The target is the Panacea domain-containing protein of the bacterial antitoxin SocA-like type. Its site combines an aromatic and aliphatic patch, a rim of charged side chains, and a neighboring hydrophobic strand and loop.

Target sequence: MNEVYDPRCIANLMLDESARIGQPLTNLALQKLLYFAHAMFLIEQGRPLVSGYFEAWEFGPVHPAAYQSFKSAGAAPITFRATKLNVVKGTREPIASPTDPEIVRHISRIIQSYGRMTPGRLVDISHAKGAPWHFVVDKGRTSLAFGMRIPDEVIRERFKHHKVSVGSQPSAGEPSEDAPFA

Starting minibinder, 91 residues: MEEIIQILKNAGLSDNEVLKKVYELLKPLEEVEKLPKNEDGSLSDEALKKYAEISNGDYKEGGDILADVIADGRIKDEDIEIFSKIYRKLL

Structure prediction before any mutation:
């Protein structure tokens, strides 16, 4: 119950960790890093890191709730933290940071390992053939009933393909903002 | 529209003031969906502009309410596909 985190909570922690190493993050980069943090936690610990769902967008996996929270940054580095709307009071309240050392270490490790990658490199890795994003996009093109959601079971089964099919070829430029498929 | 409201109720969002704010967000979306599409079935430039106004303008609160529901993990697994189709139009 308290083992599955608000994706915005984890995103805020990622922003804090990235700031500590002097690495600004855009929303695009943040979404890819959040996906990798969730996927690796799922593989390594056998349980999800964040609640909600991931979705396949043009430039890779996105968590829609986290995306909504940082959308106002556009293509710029994020300089603020996500807050929770208290609908009754009409106020925005802070989201508490995780205190579990395992979570803090996991996020720190993700940022140290992948946080300095360009957004385009993160996108290329997320697009790897046979990996979760690519599988969902392929299925979505051939089935009207198949949505753009990337379920945890697809992540568990197909995350290994990020290692095998990621080429050394650079992408054709640096994307600035992501968009959902129509 | 009724599908998304029912999904939210099934997720335990029963507060009438919260549901009213979500309804206020979804009502303009429904009107945009009625706009004629391009010949190839894609959204018209007018429709795209109106979606942007909804998501970035006076209706941001509704989008944030829906983000909170997602973040709380309250959307049932069987409802995610329908919910996601609607929500990504706001993003």
């Amino acid at each position: 119950m308290n083992e599955v985190y608000d994706p915005r909570c984890i995103a805020n922690l990622m922003l804090d960790e990235s700031a500590r190493i002097g690495q600004p993050l855009t929303n695009l980069a943040l979404q890819k890093l959040l996906y990798f943090a969730h996927a690796m936690f799922l593989i390594e610990q056998g349980r999800p890191l964040v609640s909600g769902y991931f979705e396949a967008w043009e430039f890779g996996p996105v968590h829609p709730a986290a995306y909504q929270s940082f959308k106002s940054a556009g293509a710029a580095p994020i300089t603020f933290r996500a807050t929770k709307l208290n609908v009754v009071k009409g106020t925005r309240e802070p989201i508490a940071s995780p205190t579990d050392p395992e979570i803090v270490r996991h996020i720190s490790r993700i940022i140290q390992s992948y946080g300095r990658m360009t957004p385009g490199r993160l996108v290329d890795i997320s697009h790897a053939k046979g990996a979760p994003w690519h599988f969902v996009v392929d299925k979505g093109r051939t089935s009207l009933a198949f949505g753009m959601r990337i379920p945890d079971e697809v992540i568990r089964e197909r995350f290994k393909h990020h290692k095998v099919s990621v080429g050394s070829q650079p992408s054709a430029g640096e994307p600035s903002e992501d968009a959902p498929f129509a | 529209m009724e599908e998304i409201i029912q999904i939210l109720k099934n997720a335990g969002l029963s507060d009438n003031e919260v549901l009213k704010k979500v309804y206020e967000l979804l009502k303009p979306l429904e009107e945009v969906e009625k706009l004629p599409k391009n010949e190839d079935g894609s959204l018209s430039d007018e429709a795209l502009k109106k979606y942007a106004e909804i998501s970035n303008g006076d209706y941001k609160e509704g989008g944030d309410i829906l983000a909170d529901v997602i973040a709380d993990g309250r959307i049932k697994d069987e409802d995610i596909e329908i919910f996601s189709k609607i929500y990504r139009k706001l993003l």

All structures and binding outcomes here were computed, not measured.

At the start, binder helices 4 and 5 covered target Y53, P64, A65 and Q68, with salt bridges to target R8, E55, R92 and R149. Binder helix 2 met target V87. Each step mutated the working design, meaning the best binder up to that point.

Step 1 was E61Q+Y87A. Binder E61, in helix 4, lay against target L85, and Y87, in helix 5, against target P64. Predicted affinity was lower, and the pair was dropped. Q61 only grazed target L85, while A87 left target P64 and scarcely reached Y53. Losing a ring against proline may have mattered, though neither mutation was isolated.

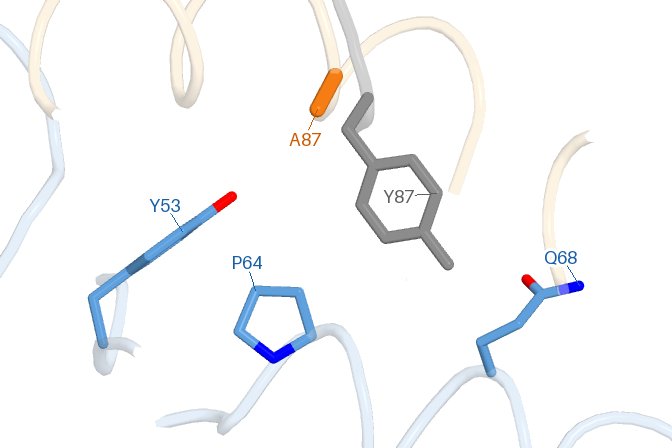
Y87A beside target Y53, P64 and Q68, with the old side chain gray, the new one orange and target residues blue. These views use one predicted model apiece and draw its polar contacts as dashes; the discussion ignores those that don't recur across predictions.

Step 2 combined E30K+S84T+L91R. E30, in helix 2, had no lasting contact, S84 in helix 5 touched target Y53, and the terminal L91 nestled among target W57, P64, Y67 and Q68. The calculation strongly disfavored the variant. It could not be placed reliably, plausibly because arginine brought charge into a largely hydrophobic pocket.

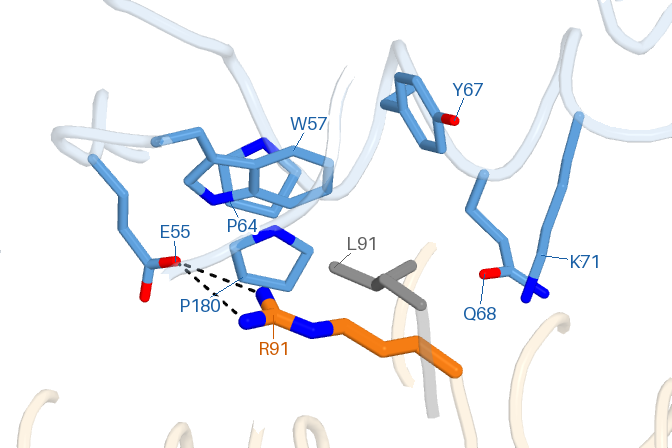
L91R with target W57, P64, Y67, Q68 and K71.

Step 3, E61N+L91R, changed the residue on target L85 and the same pocket leucine. The result was a far poorer predicted binder, with no dependable pose. L91R was the common suspect in steps 2 and 3, although it was never tested alone.

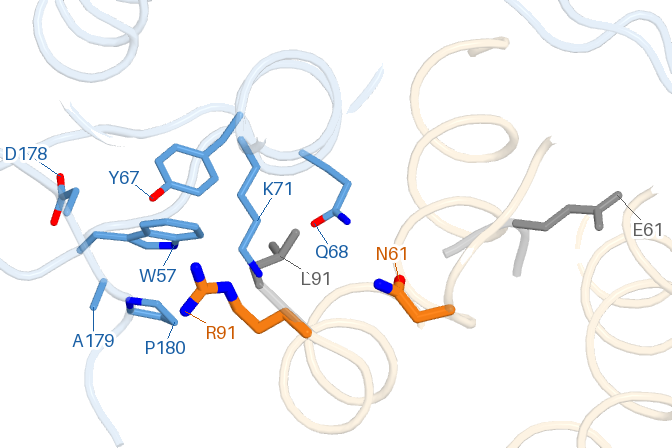
E61N+L91R with target W57, Y67, Q68 and K71.

Step 4 introduced D15N+V18E. Loop residue D15 had no regular partner, and V18 in helix 2 rested on target V87. The modelled interaction got stronger, and both mutations entered the working design. E18 still lay on target V87, N15 brushed target V88, and binder D72 gained a salt bridge to target K84. The benefit may have been partly indirect.

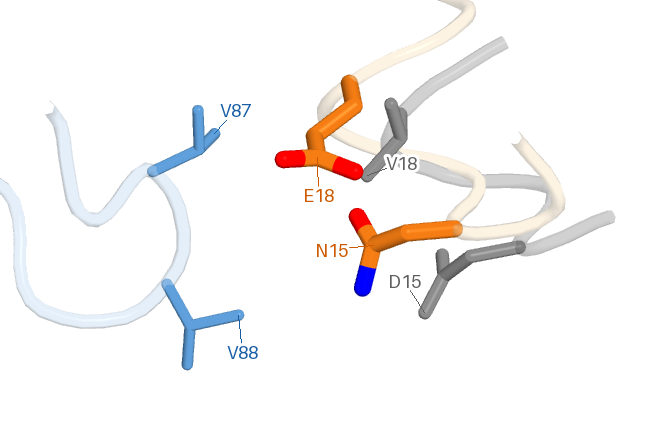
D15N+V18E near target V87 and V88.

Step 5 tried E61I+I70A+Y87F. I70, in helix 4, sat against target Y53 and A65, while E61 and Y87 met target L85 and P64. Predicted affinity was much lower, and no convincing complex formed. Trimming I70 probably left a hydrophobic gap, but the other mutations could have contributed.

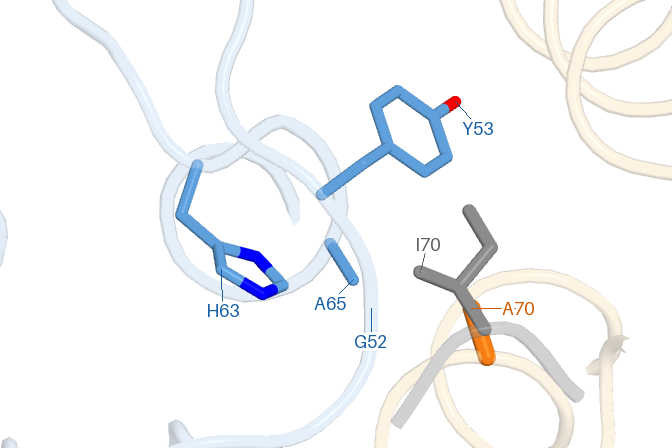
I70A with target G52, Y53, H63 and A65.

In step 6, E18V+E30K changed the glutamate on target V87 and another that lacked a steady contact. The modelled interaction got far weaker, leaving the pose uncertain. Valine had been compatible with the starting pose, so suspicion fell on E30K, which was also present in step 2. Direct contacts did not explain the loss.

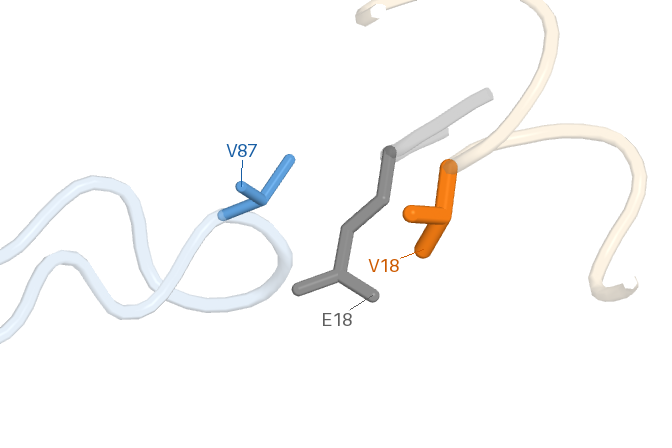
E18V near target V87, with the variant laid onto the earlier design's pose.

Step 7 was E18L+S55Q+I80V. E18 touched target V87, S55 in helix 3 hydrogen-bonded to target K71, and I80 in helix 5 leaned on target Y53 and R149. This set was heavily disfavored by the calculation. L18 reached target L85, V87 and G90, and V80 kept its partners, but Q55 hardly met target K71. The lost hydrogen bond or the smaller residue at 80 may have outweighed the added packing.

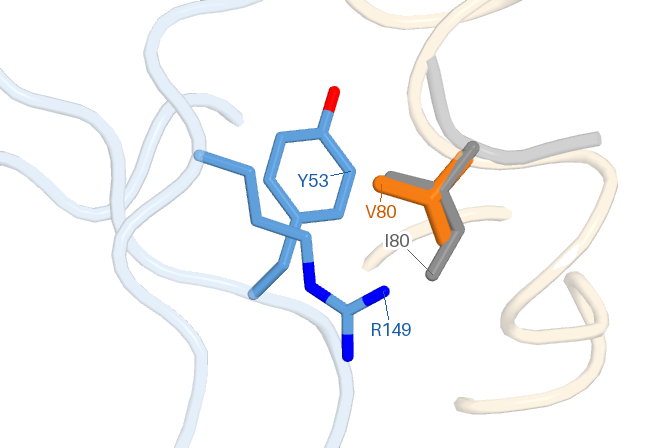
I80V beside target Y53 and R149.

Step 8 made E18L+F83G+Y87E. E18 and Y87 lay on target V87 and P64, and helix 5 residue F83 had met target Y53 in the starting model. Predicted affinity fell sharply, and no reliable pose emerged. Removing both rings likely stripped away packing, and glycine may also have loosened the helix.

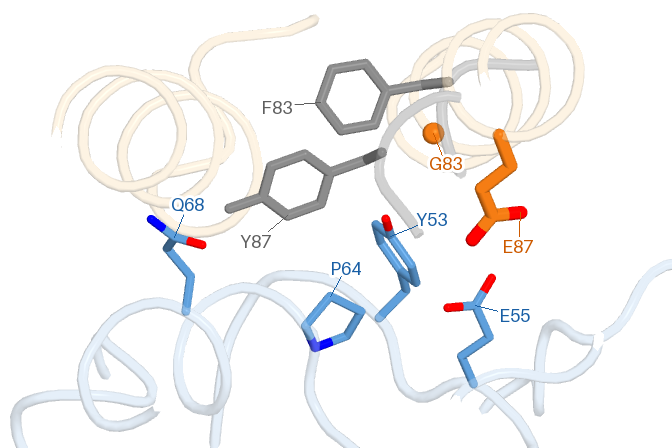
F83G+Y87E with target Y53, E55, P64 and Q68, the variant superposed on the earlier design's pose.

Step 9 brought S14T+G63L+D72Q. Loop residue S14 had no stable contact. In helix 4, G63 just reached target Q68, and D72 paired with target K84 while lying near the acidic target D6. The variant was a better predicted binder and became the working design. L63 packed against target Q68, Q72 skimmed target S51 and K84, and T14 stayed free. Added packing and less repulsion at 72 may have repaid the lost salt bridge, although binder D68 now approached target D6.

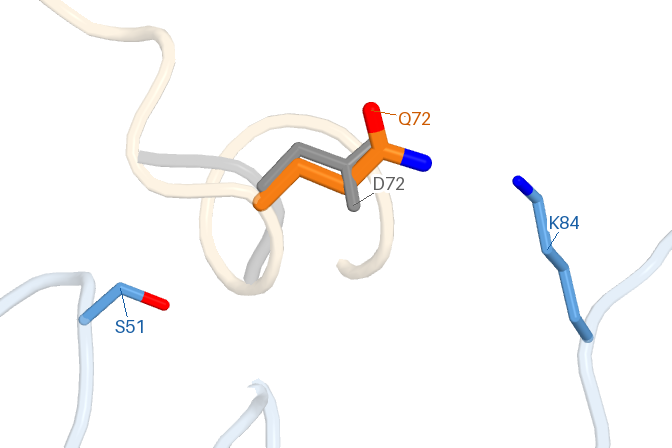
D72Q near target S51 and K84.

Step 10 tested E18F+K60D+E61V. E18 and E61 contacted target V87 and L85, and K60 in helix 4 sat near the similarly charged target R92. The modelled interaction got weaker. D60 formed a salt bridge with target K71 and F18 stayed on target V87, but V61 barely reached target L85 and binder S55 lost its bond to target K71. The new charge pair apparently did not cover those losses.

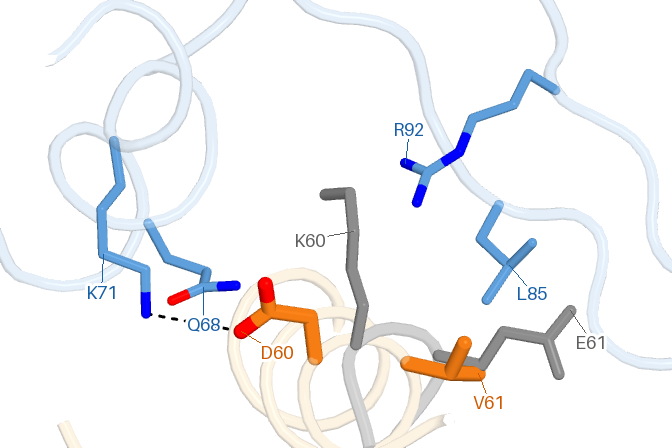
K60D+E61V with target Q68, K71, L85 and R92.

Step 11 was D64A+E81D+Y87Q. D64, in helix 4, hydrogen-bonded to target Q68 and paired with target R92. In helix 5, E81 bonded to the backbone of target G147, and Y87 covered target P64. The calculation disfavored the combination. D81 gained a salt bridge to target R149 and Q87 remained on target P64, but A64 kept only a glancing contact with target Q68. Losing the aspartate's polar links was one likely cost.

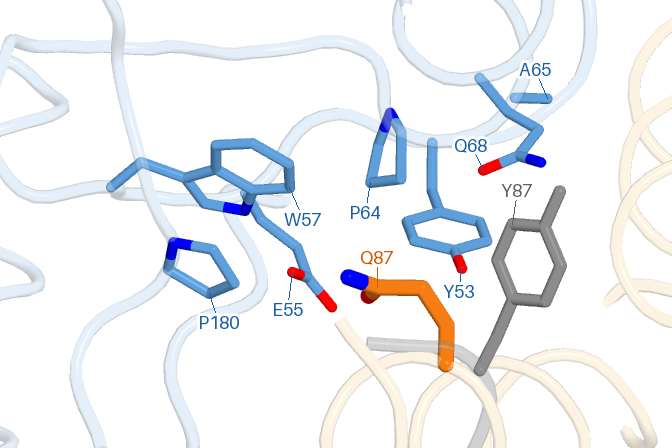
Y87Q among target Y53, W57, P64 and Q68.

Step 12, Y87V+R88W, altered neighbors in helix 5. Y87 touched target P64, while R88 formed a salt bridge with target E55 and lay along target M148 and P180. Predicted affinity was lower. The binder shifted, with its V87 only skimming target Y53 and P64 and its W88 resting on target E55. Tryptophan's bulk probably could not replace the charge pair, nor valine the ring's reach.

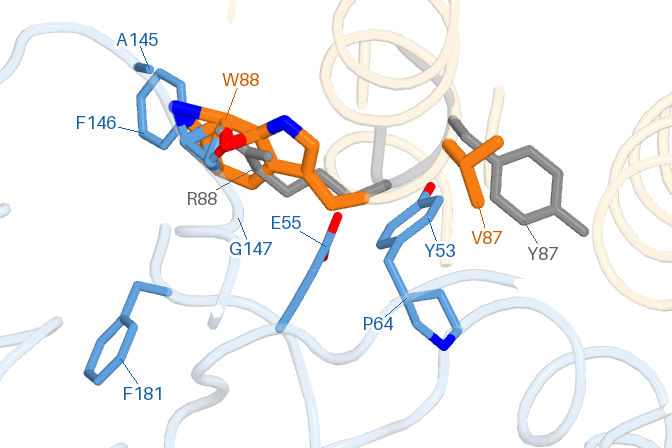
Y87V+R88W with target Y53, E55, P64 and F181.

Step 13 paired A71D+E81S. A71, in helix 4, fitted against target P7 and R8, its backbone bonded to target S51, and E81 bonded to target G147. This gave a much poorer predicted binder that could not be confidently positioned. The snug space at 71 may have had no room for a carboxylate.

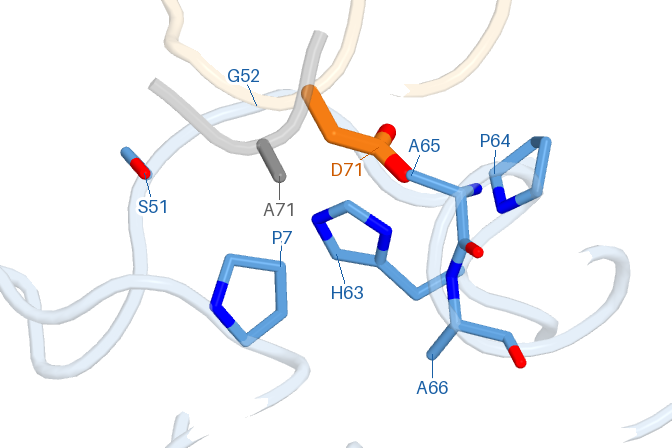
A71D near target P7, S51, G52 and H63, with the variant overlaid on the earlier design's pose.

Step 14 applied N15D+E18V, restoring the starting residues where N15 brushed target V88 and E18 touched target V87. The modelled interaction got weaker, so N15 and E18 stayed. V18 still met target V87, while D15 had no persistent contact. This agreed with step 4, without showing which position mattered.

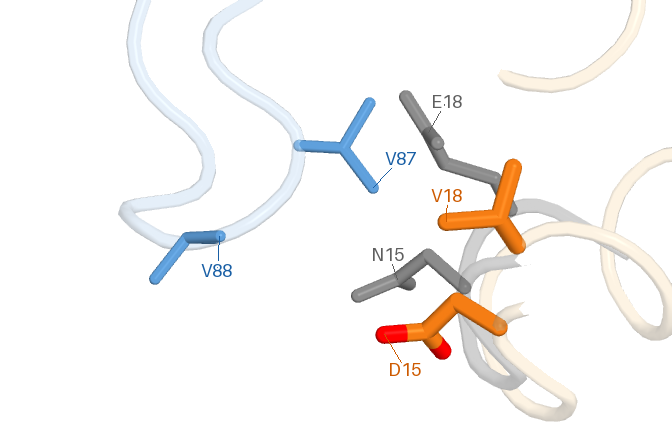
N15D+E18V beside target V87 and V88.

Step 15 made E17F+I80D. E17, in helix 2, grazed target V87, and I80 lay on target Y53 and R149. The calculation strongly disfavored the pair. F17 found no steady partner, and D80 kept isoleucine's neighbors without forming a salt bridge to target R149. A carboxylate was probably a poor match for the target's Y53 ring.

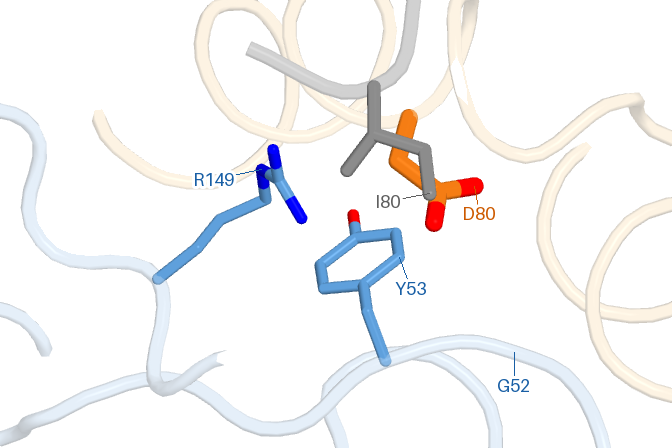
I80D with target G52, Y53 and R149.

Step 16 combined S55N+E61R+I80V. The S55 backbone bonded to target K71, E61 touched target L85, and I80 met target Y53 and R149. Predicted affinity was lower. V80 retained its contacts, but N55 and R61 disengaged, and binder D64 lost its salt bridge to target R92. Those losses were a plausible cause, though a cost from I80V, shared with step 7, could not be excluded.

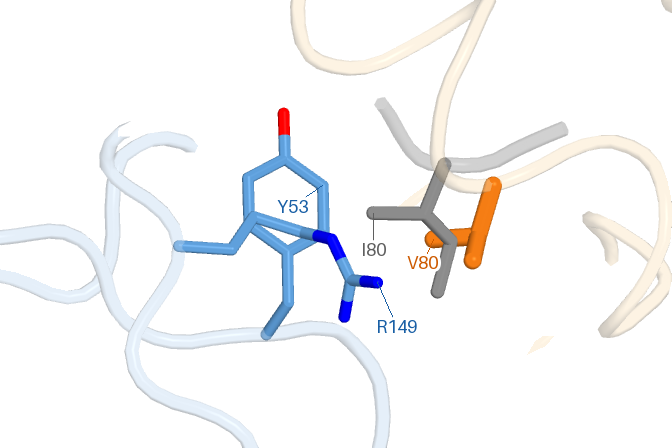
I80V next to target Y53 and R149.

Step 17 was L43P+S55G. Loop residue L43 had no consistent contact, and S55 bonded through its backbone to target K71. The calculation favored this variant, and both mutations were kept. G55 preserved that bond, and P43 lightly touched target A182. Binder N56 and the L90 backbone gained hydrogen bonds to target K71, and binder S84 gained one to target E55. Glycine or proline may have helped the chain settle around the target lysine.

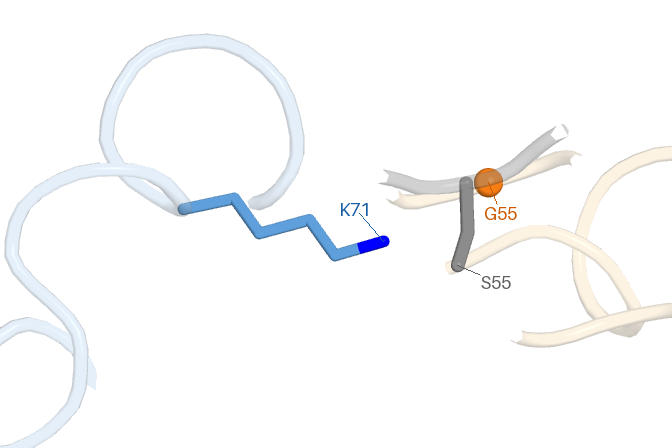
S55G beside target K71.

The best design overall carried S14T+D15N+V18E+L43P+S55G+G63L+D72Q. It was a far better predicted binder than the start, with a confidently modelled interface.

Final sequence: MEEIIQILKNAGLTNNEELKKVYELLKPLEEVEKLPKNEDGSPSDEALKKYAEIGNGDYKEGLDILADVIAQGRIKDEDIEIFSKIYRKLL

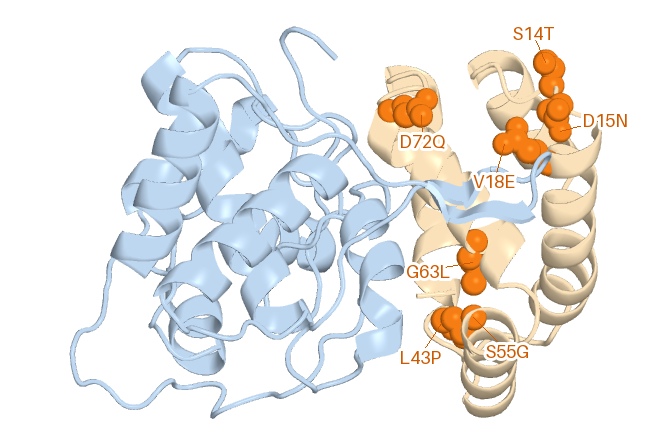
The whole final complex, with the target pale blue, the binder pale orange and side chains that differ from the start as orange spheres.

The predictions favored a hydrophobic center on the binder: I70 and I80 on target Y53, Y87 on target P64, L63 on target Q68, L91 beside target W57 and Y67, and a small A71 against target P7. Around it, they favored complementary charges, with binder D64, D68 and D77 facing target R92, R8 and R149, and binder R88 facing target E55. A small residue at binder position 55 suited hydrogen bonding to target K71, while binder E18, E61 and I65 covered target L85 and V87, with binder N15 nearby.

Variants were disfavored when they put charge at binder positions 71, 80 or 91, shrank I70, I80, F83 or Y87, enlarged residue 55, replaced E61, removed the D64 or R88 salt bridge, or included E30K. Because the mutations always came in groups, each single-position preference remains an inference.